The target is a zinc/iron-chelating domain-containing protein with the sequence: MNLESELQKAQNLYKENKKLIEKLKRWKRKDLDALFVEVHEAVFADLDCRECGNCCKSLGPKVNNRDIERIGKYINMRAGKVRNNYLDVDEDNDFVFQSMPCPFLKEDNFCSIYEARPRACKEYPHTDYPNMQKKLNLTLKNSLICPAVYRMLNKIRPKVMD

The starting design is a helical minibinder of 93 residues: DDDDDDILAYFLLAYFLEFVADALSKGEFDPEEAKIVTRASRLLFRLLNSKKKRKKRLKRLKKLAAEIEKERRLSRAFRRFRQIVRSMILLLE

Structure prediction before any mutation:
Amino acid sequence: MNLESELQKAQNLYKENKKLIEKLKRWKRKDLDALFVEVHEAVFADLDCRECGNCCKSLGPKVNNRDIERIGKYINMRAGKVRNNYLDVDEDNDFVFQSMPCPFLKEDNFCSIYEARPRACKEYPHTDYPNMQKKLNLTLKNSLICPAVYRMLNKIRPKVMD
Amino acid sequence: DDDDDDILAYFLLAYFLEFVADALSKGEFDPEEAKIVTRASRLLFRLLNSKKKRKKRLKRLKKLAAEIEKERRLSRAFRRFRQIVRSMILLLE
């Protein structure tokens, strides 16, 4: 594996997407928000957990107390038992899943608790929110680690860059 | 903005997360190695995506790195992981 070559590829993608993001910052709010809603819906219409599975395989969300209660109701388990069976406390005193890949990620890359998933999983990647102007820098960062966001920027590029 | 100042570290994080995801899915880490790798992944992600508790988290990352250096594990994947952690610490200091 050639780390220098892989870093150069990532760096080149970032430069192109940064140029795209800088152009998007100049768009009117209504036009920008409409563009992102359109592209978000197009990407997520065909997206399945298999393509989003990298986050579930290597990154874990923070899990708050309301998440624990919701998961418990969904799988018919007391909140204390959910904590003991599935969660650890990390170095920041946040609840996280005991292991990765996520214990609720099935072999087919579907989440077995999708309807009850932690808020952090539900809100990510924040690409269909009102006022995308405030989210553009975060979207640029997320394009480096989220295939869905990367695909969104690729769909946006020909509509903006010409 | 200010976030672009950490660009090289963030690129290495993206590479790191993809490497870890692939190696975990292929079972290239034994269970103890997988725990260490998961802890490192969470610390690195939090360090680069939040300025909150930065000094404390960096101290914890360095402590974890010292534990990694003591490991006698010889898997190819774990040695590669160790090299990436070394590089990340240099970039974050």
């Amino acid at each position: 594996m050639n780390l220098e070559s892989e870093l150069q590829k990532a760096q080149n993608l970032y430069k192109e997407n940064k140029k795209l993001i800088e152009k998007l910052k100049r768009w009117k709010r209504k036009d920008l928000d409409a563009l992102f809603v359109e592209v978000h819906e197009a990407v997520f219409a065909d997206l399945d957990c298999r393509e989003c599975g990298n986050c579930c395989k290597s990154l874990g969300p923070k899990v708050n107390n309301r998440d624990i209660e919701r998961i418990g109701k969904y799988i018919n388990m007391r909140a204390g038992k959910v904590r003991n069976n599935y969660l650890d406390v990390d170095e920041d005193n946040d609840f996280v899943f005991q292991s990765m890949p996520c214990p609720f990620l099935k072999e087919d890359n579907f989440c077995s608790i999708y309807e009850a998933r932690p808020r952090a999983c539900k809100e990510y990647p924040h690409t269909d929110y009102p006022n995308m102007q405030k989210k553009l820098n975060l979207t640029l960062k997320n394009s480096l680690i989220c295939p869905a966001v990367y695909r969104m920027l690729n769909k946006i590029r020909p509509k903006v860059m010409d | 903005d200010d976030d672009d100042d950490d660009i090289l570290a963030y690129f290495l994080l993206a590479y790191f997360l993809e490497f870890v995801a692939d190696a975990l899915s292929k079972g290239e880490f034994d269970p103890e190695e997988a725990k260490i790798v998961t802890r490192a992944s969470r610390l690195l992600f939090r360090l680069l995506n939040s300025k909150k508790k930065r000094k404390k988290r960096l101290k914890r990352l360095k402590k974890l790195a010292a534990e990694i250096e003591k490991e006698r594990r010889l898997s190819r994947a774990f040695r590669r992981f160790r090299q990436i952690v070394r590089s990340m610490i240099l970039l974050l200091e």

The target site centres on Leu59, Leu144 and Ile145, with polar Asn54, Ser58 and Asn142 nearby. Helices also contribute Leu3, Leu7, Tyr14, Lys18 and Lys141, while strands and loops present Met100 and an acidic stretch from Asp90 to Asp94. Every structure and effect described here comes from computational prediction, not measurement.

The first variant makes the binder substitutions p.Leu17Arg and p.Leu43Ala. Leu17, in helix 1, rests against target Leu59 and Ile145; Leu43, in helix 2, has no stable partner. This binder is predicted to bind more weakly than the starting design, which remains the running best. It cannot be placed reliably, so a mismatch between the long, charged arginine and those hydrophobic residues is only a conjecture.

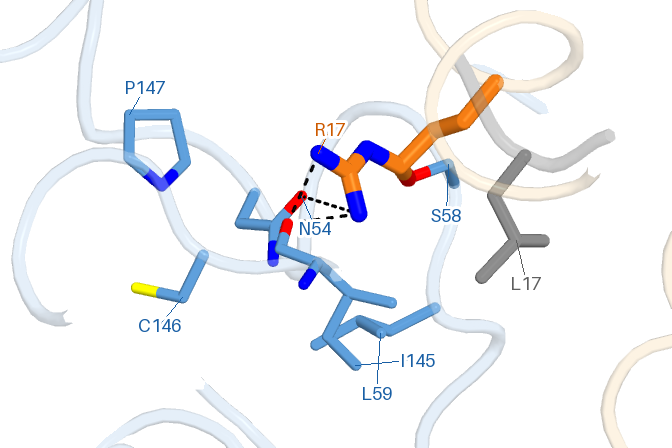
The p.Leu17Arg substitution, with the old side chain gray, the new one orange, and target residues including Leu59 and Ile145 blue. Dashes in these pictures mark polar contacts in a single prediction; the discussion ignores those that don't recur across predictions.

In p.Val20Ile with p.Arg60Ala, the outgoing valine touches target Ser58, and the helix 3 arginine bonds to the target's Glu91 backbone and Asp92 carboxylate. Predicted binding is essentially unaffected, and the running best stands. Binder Ile20 meets target Met100, while Ala60 only grazes target Glu91. Either the arginine's bonds are dispensable or new packing offsets their loss.

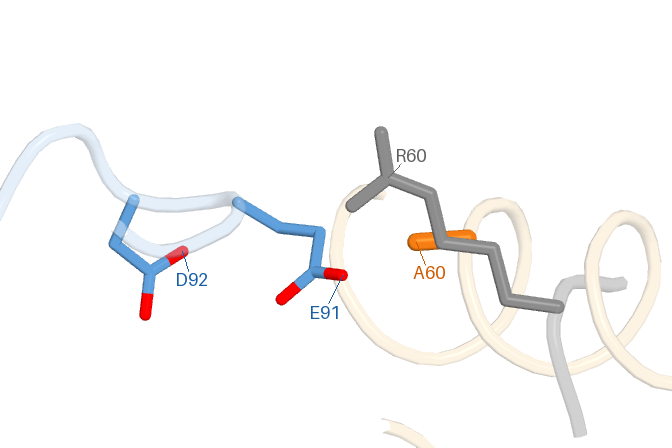
The p.Arg60Ala substitution beside target Glu91 and Asp92.

Next come p.Ile7Val, p.Leu13Phe and p.Asn49Gln. Of the old residues, only Ile7 has a steady partner, target Tyr14. With these substitutions, the binder is expected to bind far better, and all three carry forward. Val7 keeps that contact, Phe13 reaches target Ile145, and Gln49 hydrogen-bonds to target Asn142. The larger ring and longer amide plausibly span gaps, although no substitution is tested alone.

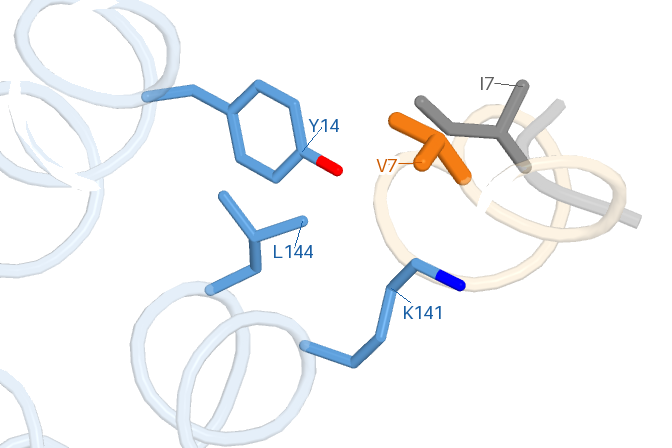
The p.Ile7Val substitution with target Tyr14, Lys141 and Leu144.

The substitutions p.Asp3Gly, p.Asp4Ser and p.Arg57Leu remove charges. Asp3 contacts target Asn137 and Lys141, Asp4 bonds to target Tyr14 and Lys18, and Arg57 pairs with target Asp92. Next to the running best, this variant has far worse predicted binding. None of the replacements holds a contact, suggesting that complementary charges at these positions matter collectively.

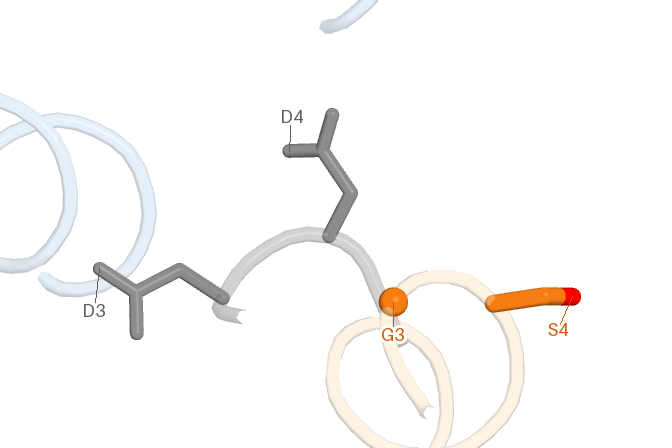
The p.Asp3Gly and p.Asp4Ser substitutions, with the old binder laid onto the new pose.

In helix 2, p.Phe45Leu and p.Gln49Leu replace a ring lying against target Leu59, Tyr124 and Ile145 and the amide bonded to target Asn142. Modelled binding deteriorates sharply versus the running best. No dependable arrangement emerges, but leucine probably covers less surface than the ring, and its side chain cannot hydrogen-bond.

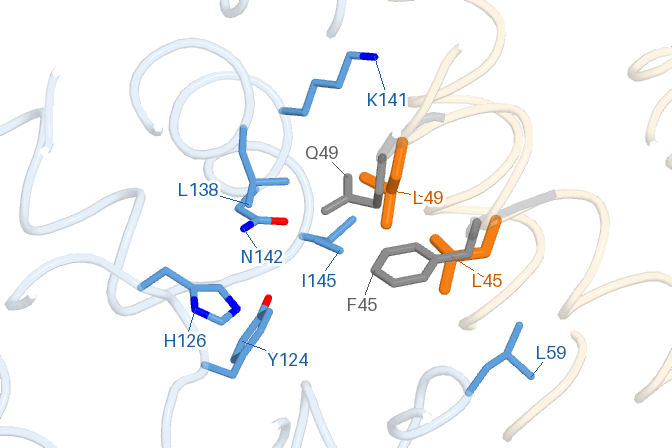
The p.Phe45Leu and p.Gln49Leu substitutions near target Leu59, Tyr124, Asn142 and Ile145.

Another variant combines p.Asp6Glu, p.Tyr10Asp and p.Ala21Gln. Asp6 pairs with target Lys141, Tyr10 lies on target Lys141 and Ile145, and Ala21 touches target Lys57. The prediction classes it as affinity-reducing. The binder shifts, with Asp10 engaging target Tyr14 and Lys141 and Phe13 leaving target Ile145. A small carboxylate may be a poor replacement for an aromatic cover.

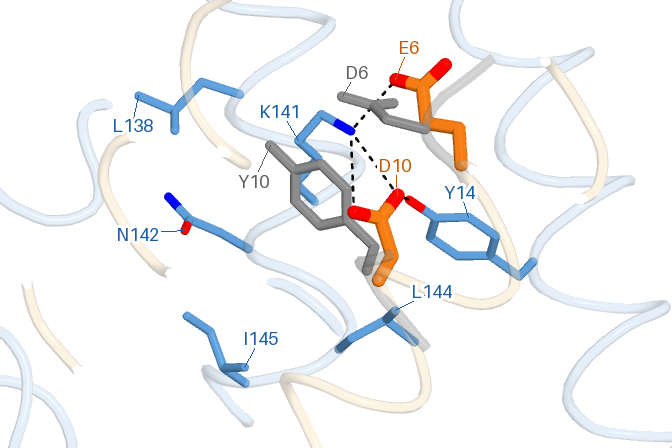
The p.Tyr10Asp and p.Asp6Glu substitutions near target Tyr14, Lys141 and Ile145.

The pair p.Phe11Gly and p.Glu18Ile removes a ring touching target Gln11 and Leu144, and a glutamate that lies against target Leu3 and Leu7 while bonding to Asn54. This binder is predicted to bind more strongly and becomes the running best. Ile18 meets target Leu3, Glu4 and Leu7, while Gly11 makes little contact. Isoleucine likely suits the leucines and avoids repulsion from Glu4, though removing the ring may also help.

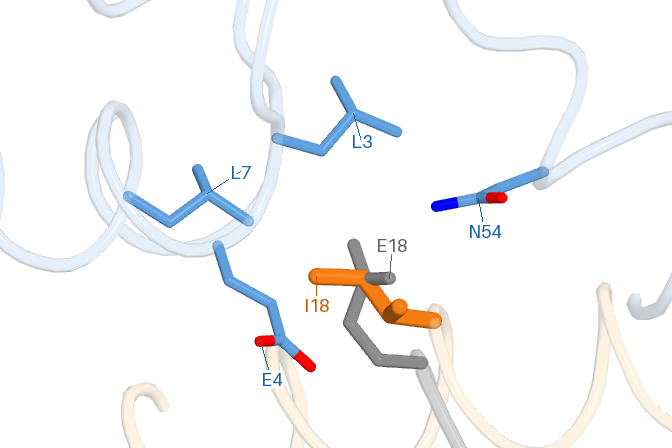
The p.Glu18Ile substitution with target Leu3, Glu4, Leu7 and Asn54.

With p.Asp6Phe, p.Thr38Ala and p.Ser41Thr, the outgoing residues respectively pair with target Lys141, touch target Met100, and skim target Ser58 and Leu59. Predicted binding suffers. Phe6 spreads over target Tyr14, Lys141 and Leu144, Ala38 nearly loses its partner, and Thr41 meets target Leu59. The added packing may not repay the lost salt bridge and a lost bond from binder Arg42 to the target Leu59 backbone.

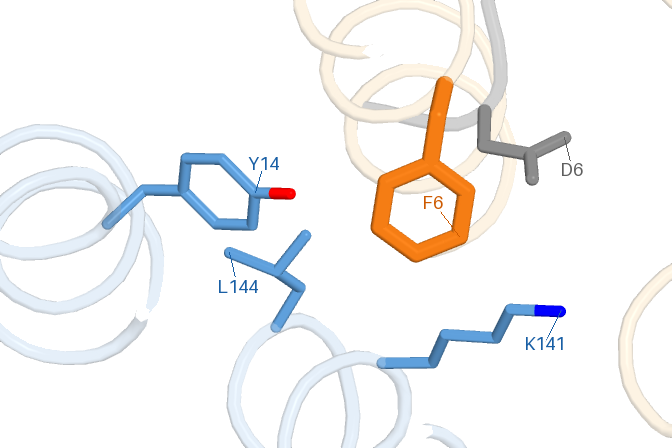
The p.Asp6Phe substitution with target Tyr14, Lys141 and Leu144.

The substitutions p.Arg54Lys and p.Arg86Leu alter residues in helices 3 and 4 that lack lasting target contacts. If they are made, the binder is expected to bind about equally well, and neither is kept. The replacements also stay clear of the target, which probably explains the indifference.

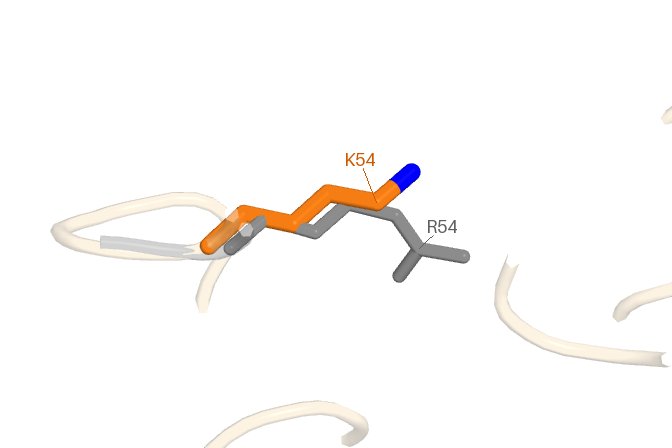
The p.Arg54Lys substitution, with no target residue close enough to draw.

In p.Asp6Met with p.Leu17Gln, the old aspartate forms a salt bridge with target Lys141 and the leucine touches target Leu59. Next to the running best, this variant is predicted to bind better, and both substitutions carry forward. Met6 lies along the lysine, while Gln17 hydrogen-bonds to target Asn54, Ser58 and the Ile145 backbone. A neutral amide seems to satisfy polar groups that leucine cannot, though methionine may share the credit.

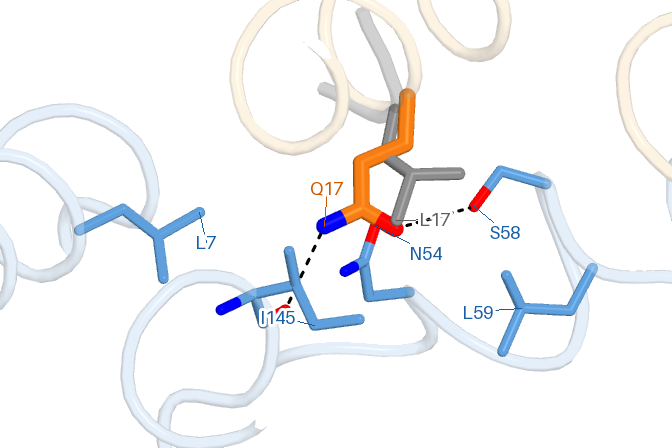
The p.Leu17Gln substitution among target Asn54, Ser58, Leu59 and Ile145.

The pair p.Tyr10His and p.Thr38Ala changes a ring covering target Lys141, Leu144 and Ile145, and the threonine against target Met100. Computed binding deteriorates versus the running best. Both replacements keep those partners, so the contacts leave the decline unexplained.

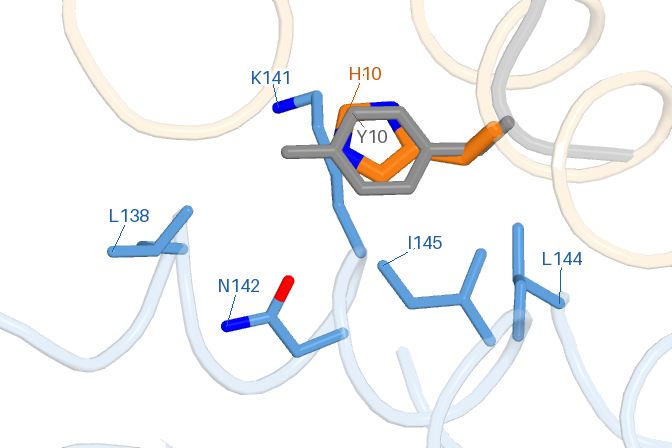
The p.Tyr10His substitution near target Lys141, Leu144 and Ile145.

The substitutions p.Asp22Arg and p.Ala34Arg replace residues without steady target partners. The variant is classed as affinity-neutral in the prediction and is not retained. Arg22 forms a salt bridge with target Glu4, and Arg34 brushes target Met100. A peripheral ion pair may gain little over staying hydrated.

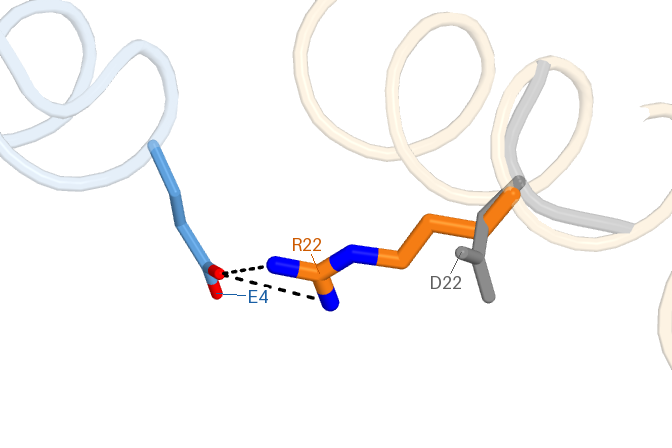
The p.Asp22Arg substitution beside target Glu4.

Next, p.Tyr10His accompanies p.Ser41Thr. The tyrosine covers target Lys141, Leu144 and Ile145, and the serine touches target Met100. This binder is predicted to bind more weakly than the running best. Those contacts persist, but binder Phe13 loses target Leu59. Histidine is common to two weaker variants, suggesting that its smaller, more polar ring covers this patch less well, though it is never tested alone.

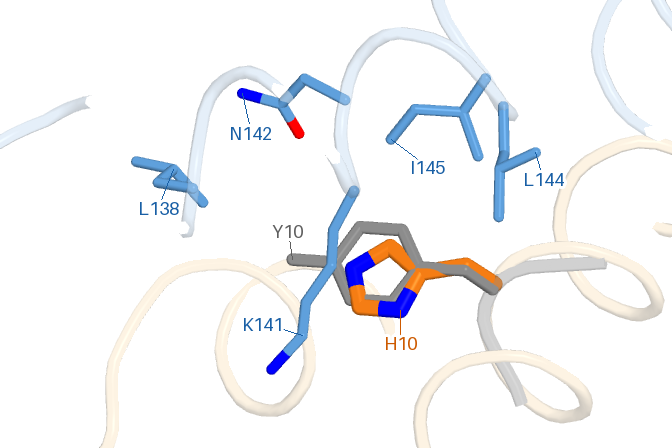
The p.Tyr10His substitution with target Leu138, Lys141, Asn142, Leu144 and Ile145.

Combining p.Gln17Leu with p.Arg57Val removes the amide bonded to target Asn54, Ser58 and Ile145, and the charge paired with target Asp92. Modelled binding suffers. Leu17 returns to target Leu59, and Val57 finds no partner. The result fits a preference for glutamine at binder position 17, but the missing salt bridge could also contribute.

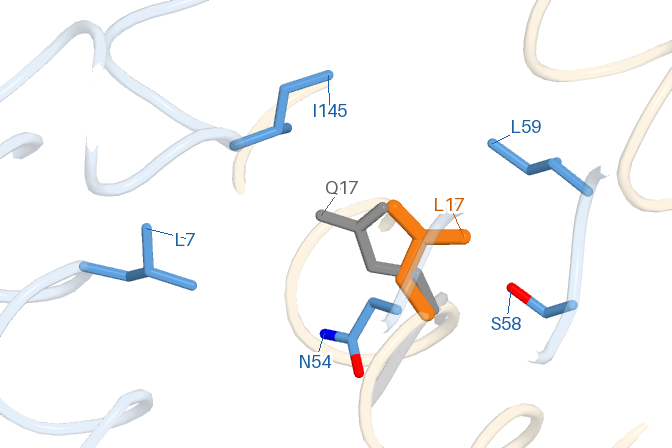
The p.Gln17Leu substitution among target Asn54, Ser58, Leu59 and Ile145.

In p.Asp3Glu with p.Leu24Ala, the old aspartate pairs with target Lys18 and the leucine rests on target Met100 and Pro101. With both made, the binder is expected to bind about as well, and the running best stands. Glu3 keeps the salt bridge and adds a hydrogen bond to target Tyr14, while Ala24 retains only target Pro101. Gain and loss may cancel.

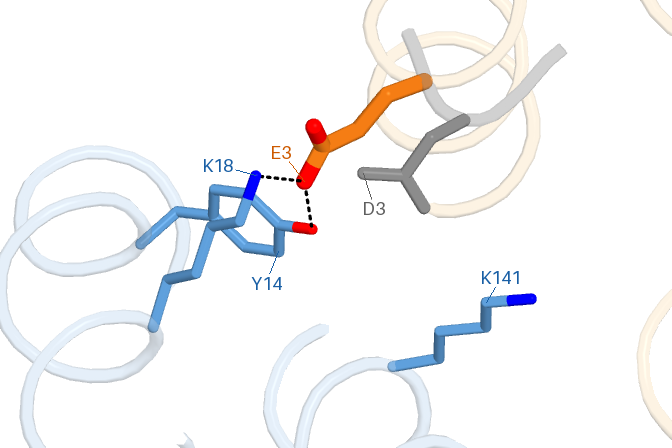
The p.Asp3Glu substitution with target Tyr14, Lys18 and Lys141.

Another variant joins p.Met6Trp, p.Gly11Leu and p.Arg42Tyr. Met6 touches target Lys141, Gly11 skims target Gln11, and Arg42 lies over target Gly60 and Val96 while pairing with Asp90. Next to the running best, it is predicted to bind worse. Leu11 meets target Gln11 and Leu144, and Tyr42 bonds to the target backbone at Phe97 and Ser99, but Trp6 makes scant contact. Weaker charge pairing may be responsible, since the Arg42 bridge disappears and binder Arg46 loses target Asp92 and Asp94.

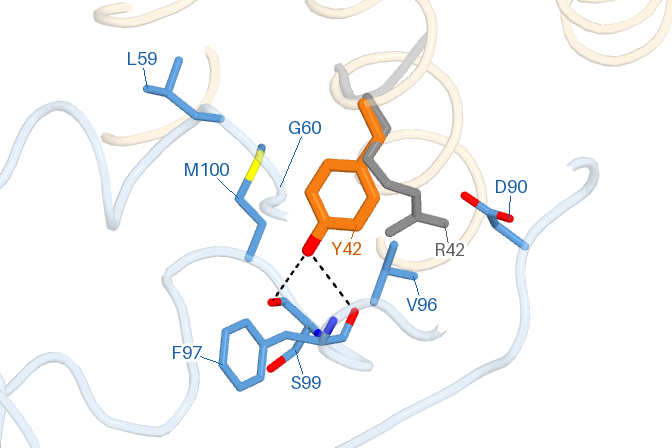
The p.Arg42Tyr substitution near target Gly60, Asp90, Val96, Phe97 and Ser99.

The pair p.Ala34Arg and p.Thr38Ala changes an alanine with no stable partner and the threonine against target Met100. Predicted binding holds steady, and neither is kept. Arg34 stays unengaged and Ala38 preserves the methionine contact. This tolerance suggests that histidine was the greater liability when p.Tyr10His accompanied p.Thr38Ala.

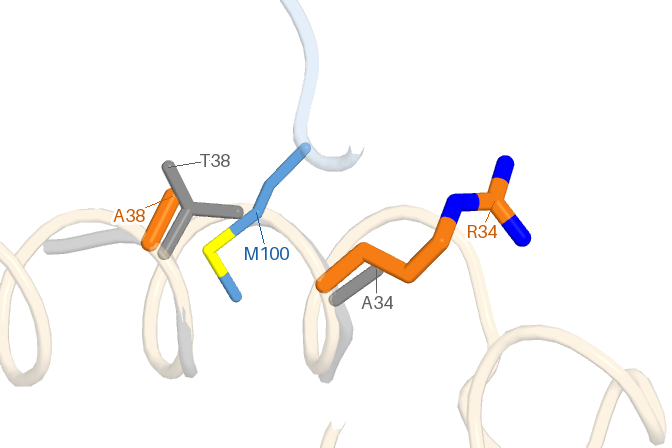
The p.Thr38Ala and p.Ala34Arg substitutions with target Met100.

The overall best design carries p.Asp6Met, p.Ile7Val, p.Phe11Gly, p.Leu13Phe, p.Leu17Gln, p.Glu18Ile and p.Asn49Gln. It is predicted to bind far better than the start, through a confidently modelled interface.

Its sequence is: DDDDDMVLAYGLFAYFQIFVADALSKGEFDPEEAKIVTRASRLLFRLLQSKKKRKKRLKRLKKLAAEIEKERRLSRAFRRFRQIVRSMILLLE

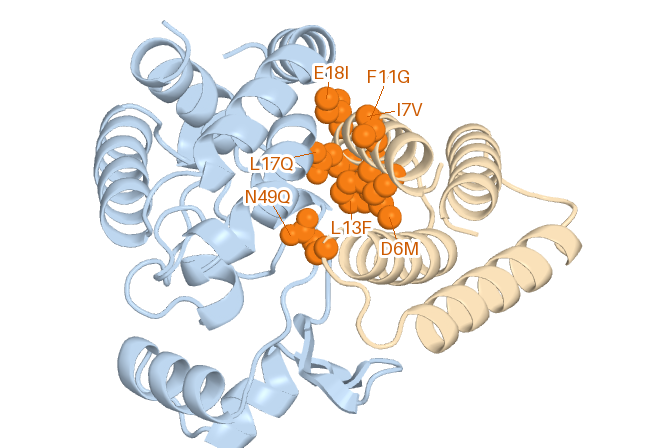
The final complex, with the target pale blue, the binder pale orange, and side chains that differ from the start as orange spheres.

The predictions favor aromatic side chains at binder positions 10, 13 and 45, gathered around target Ile145, and a hydrophobic residue at 18 against target Leu3. Beside these, they favor neutral amides: Gln17 for target Asn54 and Ser58, and Gln49 for target Asn142. At the edges, they favor an acid near the binder's amino terminus facing target Lys18, and arginines at 42, 46 and 57 facing the target's acidic stretch. Because substitutions come in groups, each assignment remains an inference.

Changes at binder positions 22, 34, 54 and 86 bring no predicted benefit. The changes to avoid are those found in variants with weaker predicted binding: smaller residues at 10 or 45, arginine at 17, leucine at 49, aromatic bulk at 6, threonine at 41, and removal of several complementary charges together.